The binder, a nanobody of 124 residues, covers a surface made mostly of loops, with a short helical stretch, on a CPCC family cysteine-rich protein from Burkholderiaceae. This surface mixes acidic, polar and hydrophobic side chains.

Target sequence, possibly one domain of the protein: MDLELDCQCDCCDYLTLSKKGDSQLCPVCFWEDDPACSFTKADARSEANHGLTLREARESFCRIGASCDDMLAHVLPPHARTHFRRVSRAE

Starting binder: QVQLQQSGGGLVQAGGSLRLSCAASGRTSSIWQTGWFRQAPGKEREFVGGIYLRTGSTTYADSVRGRFTISRDDAKATVYLQMNSLKPEDTAVYYCATALIAIRLGRPSRYDIWGQGTQVTVSS

Computed backbone of the complex, before any changes:
């Protein structure tokens, strides 16, 4: 039972999800994939992420390596992230 | 493929302790997390606690926080639930479950593989 992780997390850009729109949790930043929040709706509040917006989560990831302070204890350490590809968004 | 075998459980007096085991076999490196759940007769299954195996980070339900501890032995691919200060309301069938992707720990419908269950009975 092999899962291909080829879907991009909207918060950290790593390919950590097997499917978008399935409430999967990114292990790199701990953002829960939320179809109500997207690149074009970065200021929408995410119930799945306790009211956090994607913009706030991306800023937090850049600053501390997690989608928010509360998730910092759960995220993969930076050296373990090398198991995932990170791709730029072409926008 | 992954299989789970539970052990431990049984009858104990209030205030006592038990340790439950959840031993995984098969492709155990595919496991992201293990959750512990319990179900008393006539009640819905409830989350007890869980662990993300890549980091070791744990989360517990409020009703067991401070009394139950999850640990693991990676060489045996086994996760343990140490239950201390047991109360009659802890009486239930306990299940371990695993997921092969990261999910929030307390969502039973998102776990793919379940152990067979073990009875824990706490007498007063």
């Amino acid at each position: 039972m092999d899962l291909e992780l080829d879907c991009q997390c909207d918060c950290c850009d790593y390919l950590t999800l097997s499917k978008k729109g399935d409430s999967q949790l990114c292990p790199v930043c701990f953002w829960e994939d939320d179809p109500a929040c997207s690149f074009t709706k970065a200021d929408a509040r995410s119930e799945a992420n306790h009211g956090l917006t994607l913009r706030e989560a991306r800023e937090s990831f850049c600053r501390i390596g997690a989608s928010c302070d509360d998730m910092l204890a759960h995220v993969l350490p930076p050296h373990a992230r090398t198991h995932f590809r990170r791709v730029s968004r072409a926008e | 493929q992954v299989q789970l075998q539970q052990s431990g459980g049984g009858l104990v007096q209030a205030g006592g302790s038990l340790r439950l085991s959840c031993a995984a076999s098969g492709r155990t490196s595919s496991i992201w997390q293990t959750g512990w759940f319990r179900q008393a007769p006539g009640k819905e299954r409830e989350f007890v606690g869980g662990i993300y195996l890549r980091t070791g980070s744990t989360t517990y339900a409020d009703s067991v926080r401070g009394r139950f501890t999850i640990s693991r032995d990676d060489a045996k691919a086994t996760v343990y639930l140490q239950m201390n200060s047991l109360k009659p309301e802890d009486t239930a069938v306990y299940y371990c479950a695993t997921a092969l992707i990261a999910i929030r720990l307390g969502r039973p419908s998102r776990y793919d593989i379940w152990g067979q269950g073990t009875q824990v009975t706490v007498s007063s």

Numbering runs sequentially along each chain and follows no antibody scheme. All structures and binding changes here come from computer prediction, not from laboratory measurement. Each candidate is made from, and compared with, the best design so far, called the reference. Substitutions are always in the binder.

## Candidate 1

Is L100S+R110N an upgrade?

Prediction: No, a downgrade. In CDR3, Arg110 forms a salt bridge with target Asp22 and hydrogen bonds to the backbone of Asp22 and Ser23. Short, neutral Asn only grazes Ser23. Ser100 loses Leu100's faint touch on target Met1 but still brushes Leu3. The lost charge pairing is the likelier cause, though neither substitution is tested alone.

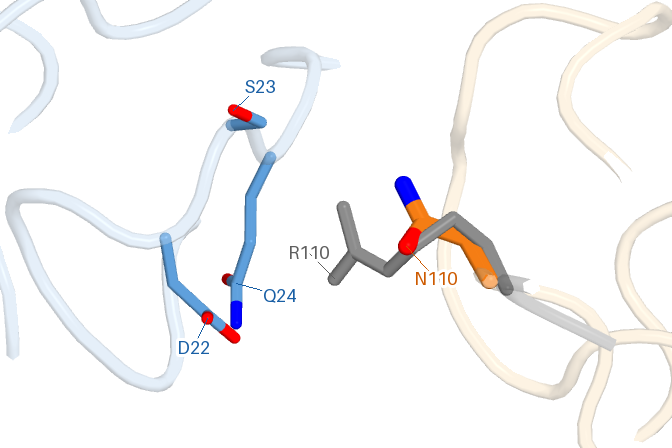
R110N near target Asp22, Ser23 and Gln24, with the old side chain gray, the new one orange and target residues blue. Throughout, dashed lines are the polar contacts of just the one model drawn; the text goes by what most predictions agree on, which may be fewer bonds.

## Candidate 2

After W32I, how well does this binder bind?

Prediction: Probably less well than before. Trp32 in CDR1 lies against target Pro27 and Phe84, whereas the Ile variant cannot be placed reliably. A broad aromatic face suits proline and phenylalanine rings, and Ile may be too small to replace it.

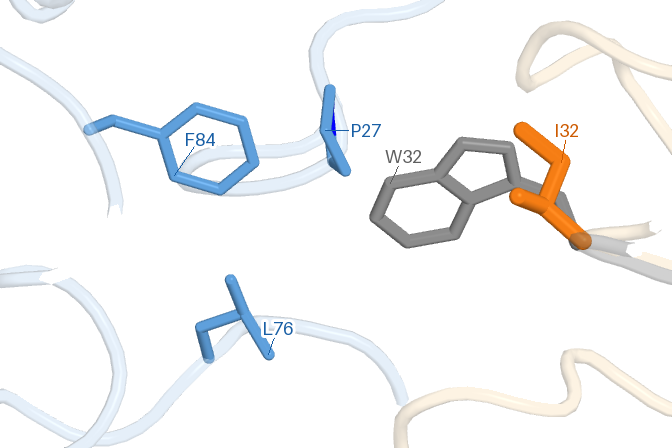
W32I with target Pro27, Leu76 and Phe84.

## Candidate 3

What is the expected affinity change for R54L+R107A?

Prediction: A decrease. Arg54 in CDR2 only skims target Leu76, while Arg107 in CDR3 forms a salt bridge with target Glu32. The variant's binding position is uncertain, so its contacts are unknown. Ala cannot pair with Glu32, a plausible but unisolated cause.

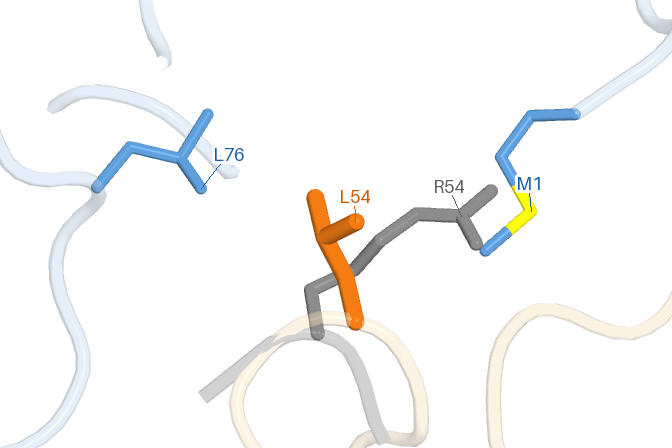
R54L with target Met1 and Leu76.

## Candidate 4

Does the I31L+I101V variant bind more tightly than the reference?

Prediction: Yes, more tightly. Position 31 in CDR1 has no lasting target contact with either side chain. In CDR3, Ile101 rests on target Leu3 and Gln24, and the smaller Val keeps only Gln24. Elsewhere, binder Tyr52 gains packing on His74, while Arg104 and Arg107 gain hydrogen bonds to the backbone of target Phe30 and Ala48, respectively. The loops may be settling more snugly. Both substitutions carry forward.

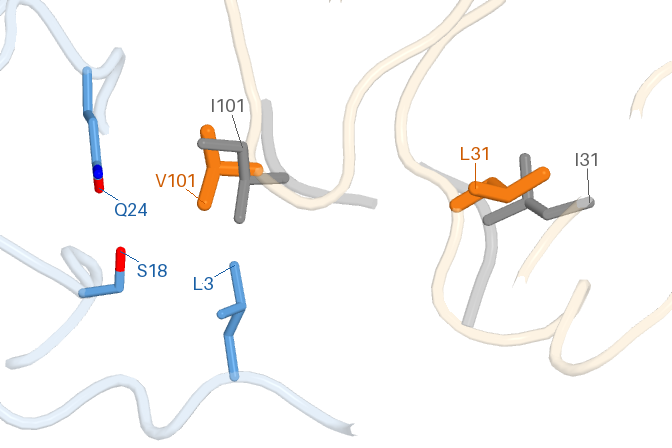
I101V and I31L with target Leu3, Ser18 and Gln24.

## Candidate 5

Is I103F an upgrade?

Prediction: No, a downgrade. Ile103 in CDR3 lightly touches target Leu25, whereas Phe presses against Ser23 and Gln24. The contacts just gained by binder Tyr52, Arg104 and Arg107 disappear. A bulky ring against this polar stretch may shift the loop.

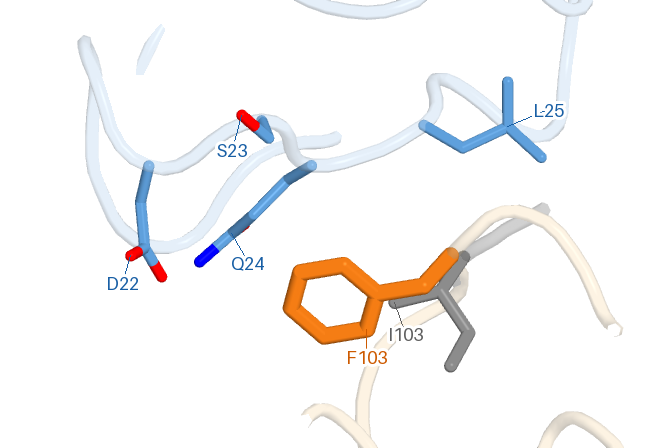
I103F with target Asp22, Ser23, Gln24 and Leu25.

## Candidate 6

After R27F+R104Y, how well does this binder bind?

Prediction: Probably far less well than before. In CDR1, Phe27 gives up Arg27's salt bridge with target Asp2 and finds no stable partner. In CDR3, Tyr104 retains Arg104's contacts with target Leu25, Phe30 and Asn49 and adds Met71. However, it loses the hydrogen bond to the Ala48 backbone and merely leans on Glu32, where Arg makes a salt bridge. Binder Arg54 also leaves Leu76. Packing apparently cannot replace the charge pairs, though each substitution's share is unknown.

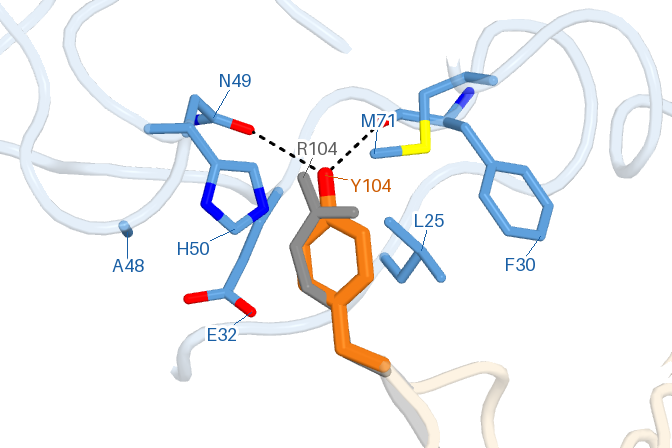
R104Y with target Leu25, Phe30, Glu32, Ala48, Asn49 and Met71.

## Candidate 7

What is the expected affinity change for A102L?

Prediction: An increase. Ala102 in CDR3 makes a backbone-to-backbone hydrogen bond with target Leu25 and sits against Leu25 and Pro27. Leu preserves all this and also reaches Phe30. Filling this hydrophobic patch seems to outweigh the packing lost between binder Trp32, Tyr52 and Arg54 and target Phe84, Leu25 and Leu76, respectively. A102L joins the reference.

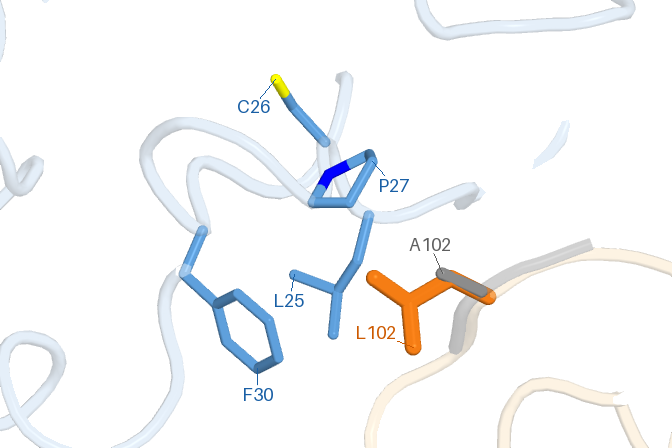
A102L with target Leu25, Cys26, Pro27 and Phe30.

## Candidate 8

Does the T55F variant bind more tightly than the reference?

Prediction: No, much less tightly. Thr55 in CDR2 brushes the target from Ala73 to Leu76. Phe makes fuller contact with His74, Leu76 and Pro77, but binder Arg27 comes away from Met1. The ring may wedge the partners apart despite its added contact.

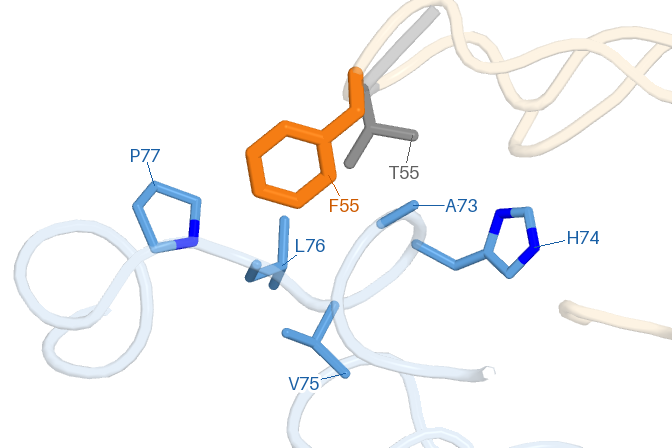
T55F with target residues Ala73 through Pro77.

## Candidate 9

Is R27N+S57T an upgrade?

Prediction: No, more of a sidegrade. Arg27 lies against target Met1 and pairs with Asp2, while Asn offers only a hydrogen bond to Asp2. In CDR2, Thr57 keeps Ser57's hydrogen bond to target His74 and adds packing on Ala73, presumably through its extra methyl group. The substitutions may each be harmless, or may offset one another. The reference stays.

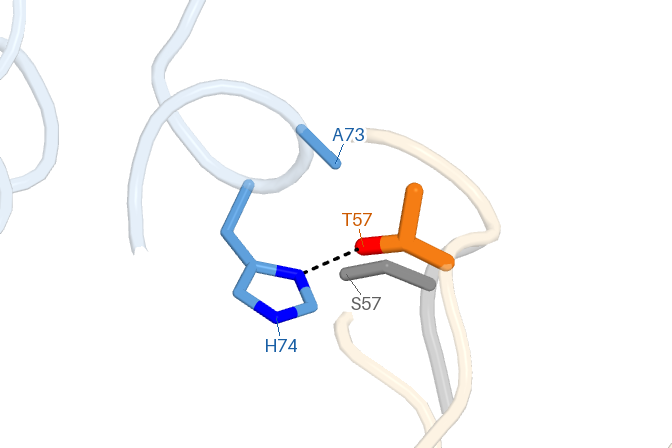
S57T with target Ala73 and His74.

## Candidate 10

After S57D, how well does this binder bind?

Prediction: Probably less well than before. Asp keeps Ser57's hydrogen bond to target His74 and also rests against that residue. However, binder Tyr52 loses its own packing on His74, and Arg107 its bond to the Ala48 backbone. A carboxylate may be costly to bury here, or may displace Tyr52.

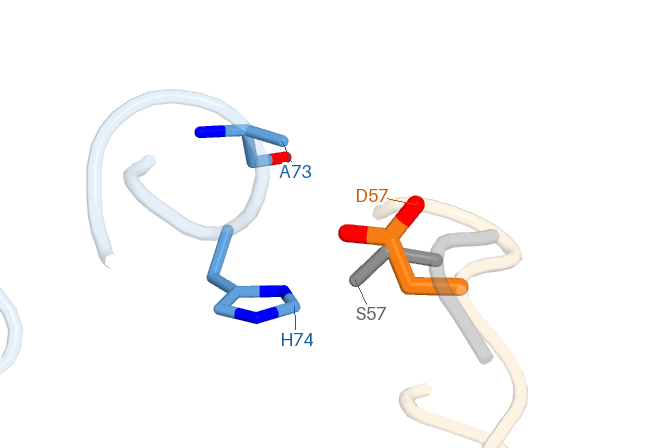
S57D with target Ala73 and His74.

## Candidate 11

What is the expected affinity change for Y52L+S57D?

Prediction: A large decrease. Leu52 in CDR2 touches target Phe30 and His74, as Tyr does, and Asp57 keeps the His74 hydrogen bond. Binder Arg104 gains packing on Glu32, while Arg107 loses Ala48. The drop exceeds that of S57D alone, implicating Y52L. Perhaps Leu fits these target rings less well than a flat aromatic side chain.

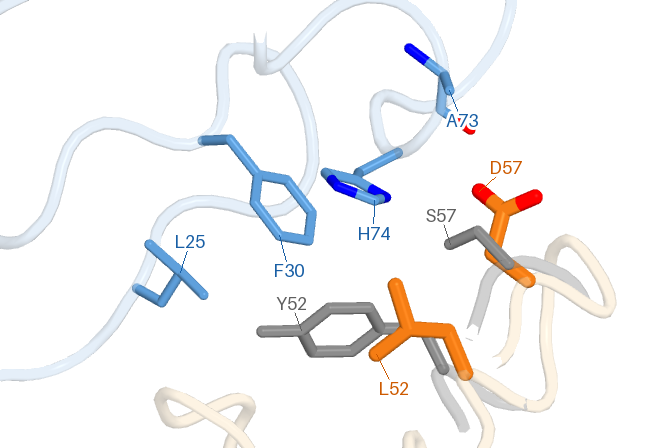
Y52L and S57D with target Leu25, Phe30, Ala73 and His74.

## Candidate 12

Does the L31I+S109E variant bind more tightly than the reference?

Prediction: No, about as tightly. Neither position 31 in CDR1 nor 109 in CDR3 holds a steady target contact, before or after. Binder Arg110 gains a hydrogen bond to the Ser23 backbone as Arg107 loses its bond to Ala48. Restoring Ile31 without evident cost hints that I101V drives the gain in candidate 4, although S109E clouds the comparison. The reference is unchanged.

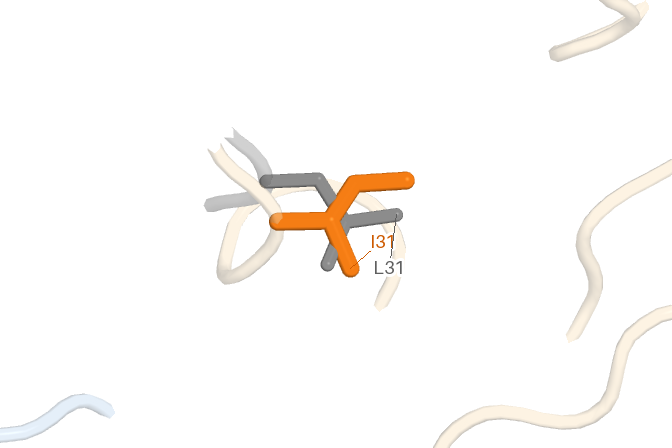
L31I, with no target residue close enough to be drawn.

## Candidate 13

Is S30T+R104K an upgrade?

Prediction: No, a downgrade. Ser and Thr at CDR1 position 30 both just graze target Asp2. Lys104 keeps Arg104's contacts with target Leu25 and Ala48 and the Glu32 salt bridge, but hydrogen bonds to His50 instead of Asn49. Arginine's broad, branched tip may fit this polar site better, so charge alone may not suffice. S30T could also contribute.

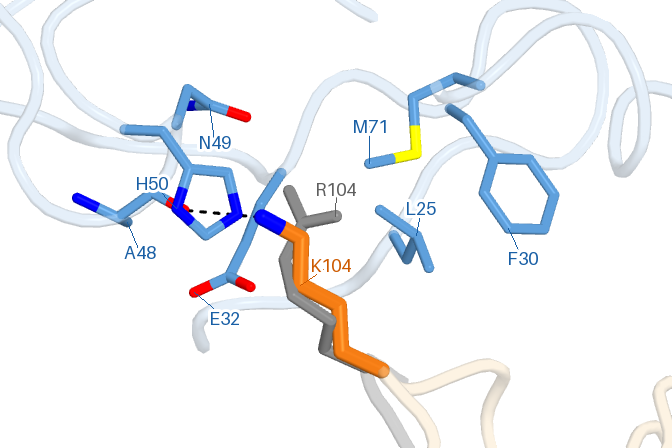
R104K with target Leu25, Glu32, Ala48, Asn49 and His50.

## Candidate 14

After S57T+L100V, how well does this binder bind?

Prediction: Probably about as well as before. Thr57 again keeps the hydrogen bond to target His74 and adds Ala73. Val100 sits more firmly on target Leu3 than Leu100 does, and binder Arg104 picks up His50. These conservative changes add contact without evident benefit, and neither is kept.

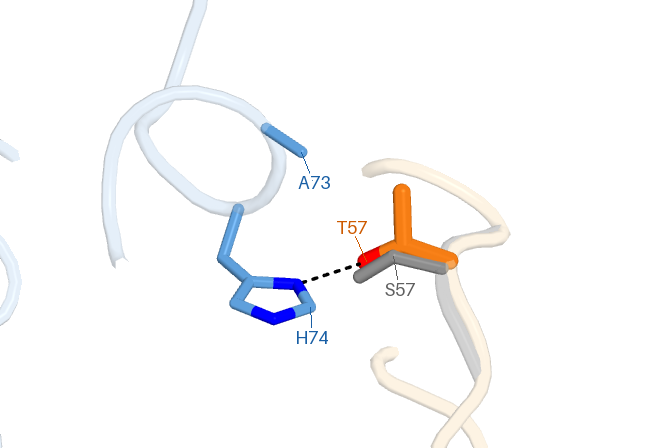
S57T with target Ala73 and His74.

## Candidate 15

What is the expected affinity change for S57E?

Prediction: A decrease. Glu lies against target His74 but loses the hydrogen bond that Ser57 makes. Binder Arg27 also loses Met1, and Arg107 loses Ala48. Since Asp fares poorly even with the bond intact, negative charge or extra bulk is the likelier shared problem.

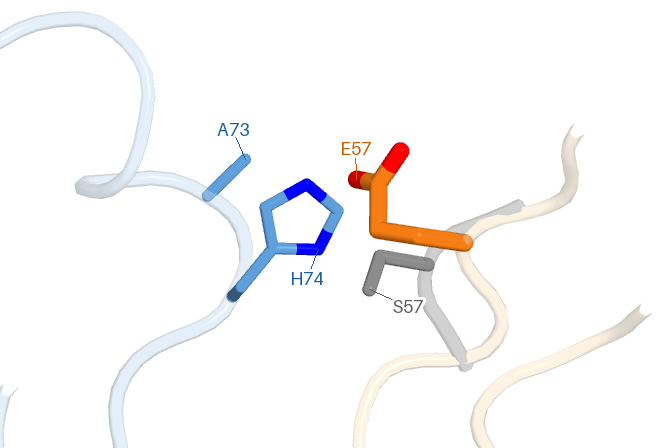
S57E with target Ala73 and His74.

## Candidate 16

Does the Y52L+S57N variant bind more tightly than the reference?

Prediction: No, less tightly. Leu52 retains Tyr52's contacts with target Phe30 and His74. Asn57 keeps the His74 hydrogen bond and adds one to the Ala73 backbone. Binder Arg104 gains packing on Glu32, while Arg27 loses Met1 and Arg107 loses Ala48. The decline is milder than with Y52L+S57D, suggesting that position 57 prefers a neutral side chain.

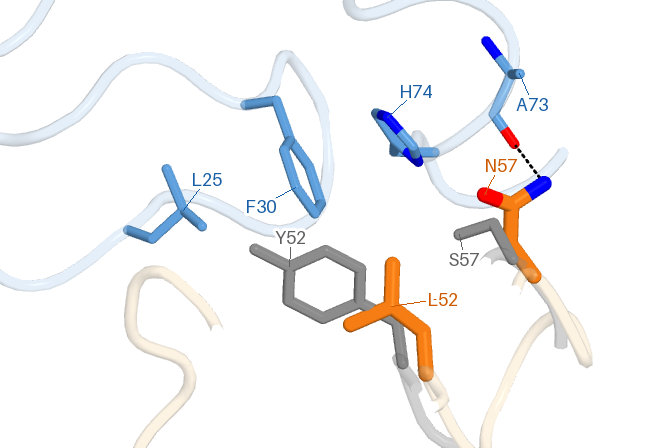
Y52L and S57N with target Leu25, Phe30, Ala73 and His74.

## Candidate 17

Is I103V+P108L an upgrade?

Prediction: Yes, an upgrade. In CDR3, Val103 brushes target Ser23 as well as the Leu25 that Ile touches. Neither Pro nor Leu at 108 holds a target contact, and binder Arg107 loses its bond to Ala48. The contacts do not explain the gain, though less bulk at 103 or a freer backbone at 108 might help the loop settle. Both substitutions carry forward.

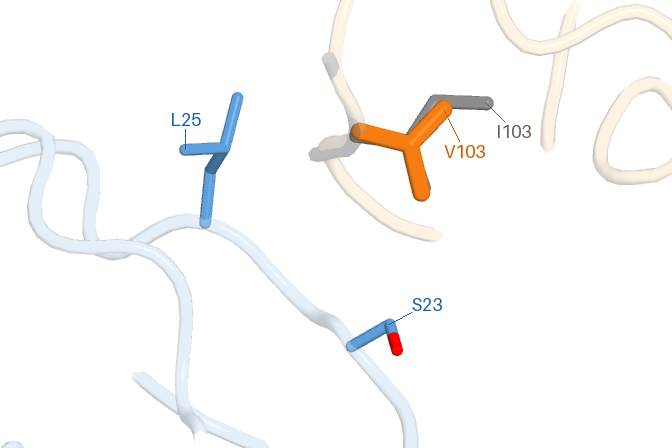
I103V with target Ser23 and Leu25.

## Candidate 18

After R27W+Y52F, how well does this binder bind?

Prediction: Probably far less well than before. Trp27 forfeits Arg27's salt bridge with target Asp2 and only skims Met1. Phe52 lacks tyrosine's hydroxyl but still rests on target Phe30 and His74. The visible loss is at position 27, though a cost from Y52F cannot be excluded.

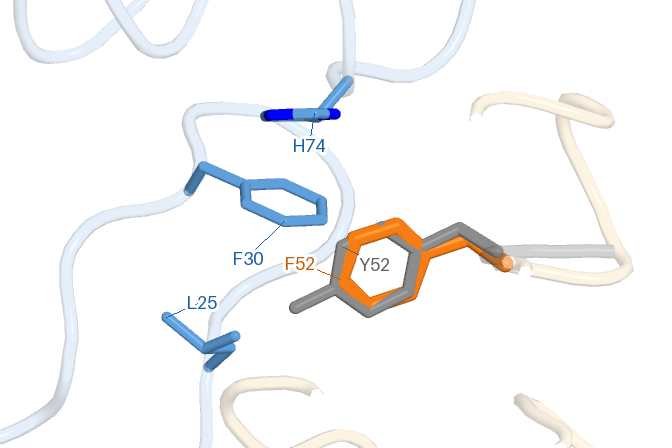
Y52F with target Leu25, Phe30 and His74.

## What this target wants

The best design is candidate 17, carrying I31L+I101V+A102L+I103V+P108L. It is predicted to bind far better than the starting binder, with a confidently modelled interface.

Final binder: QVQLQQSGGGLVQAGGSLRLSCAASGRTSSLWQTGWFRQAPGKEREFVGGIYLRTGSTTYADSVRGRFTISRDDAKATVYLQMNSLKPEDTAVYYCATALVLVRLGRLSRYDIWGQGTQVTVSS

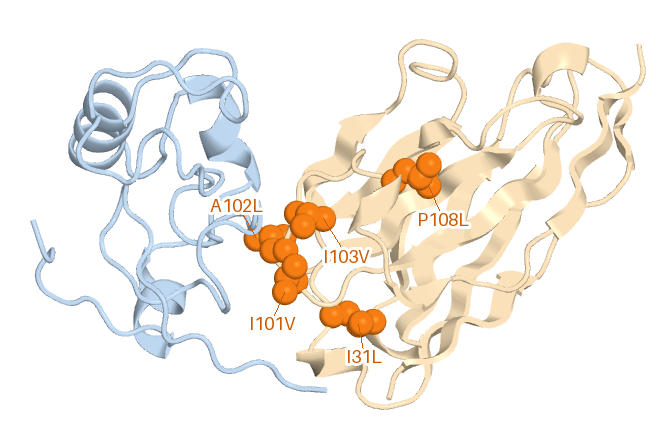
The whole final complex, with the target pale blue, the binder pale orange and side chains that differ from the start as orange spheres.

The predictions favor a hydrophobic center flanked by charge pairs. Binder Leu102 bonds to the backbone of target Leu25 and covers Leu25, Pro27 and Phe30. Aromatic side chains suit the neighboring positions, with binder Trp32 on Pro27 and Tyr52 on Phe30 and His74.

Around this center, the favored designs meet the target's acids with arginines: Arg104 and Arg107 at Glu32, Arg110 at Asp22, and Arg27 at Asp2. These are changed only in paired substitutions, so their individual worth is uncertain, and Asn27 is tolerated alongside Thr57.

Elsewhere, the predictions favor compact side chains: Val at binder positions 101 and 103, Thr at 55, and Ser or Thr at 57 to hydrogen bond with target His74. They disfavor bulky rings at 55 and 103, acids at 57, aliphatic replacements for Trp32 or Tyr52, and designs that exchange interface arginines for aromatics, even when the new side chain touches more of the target.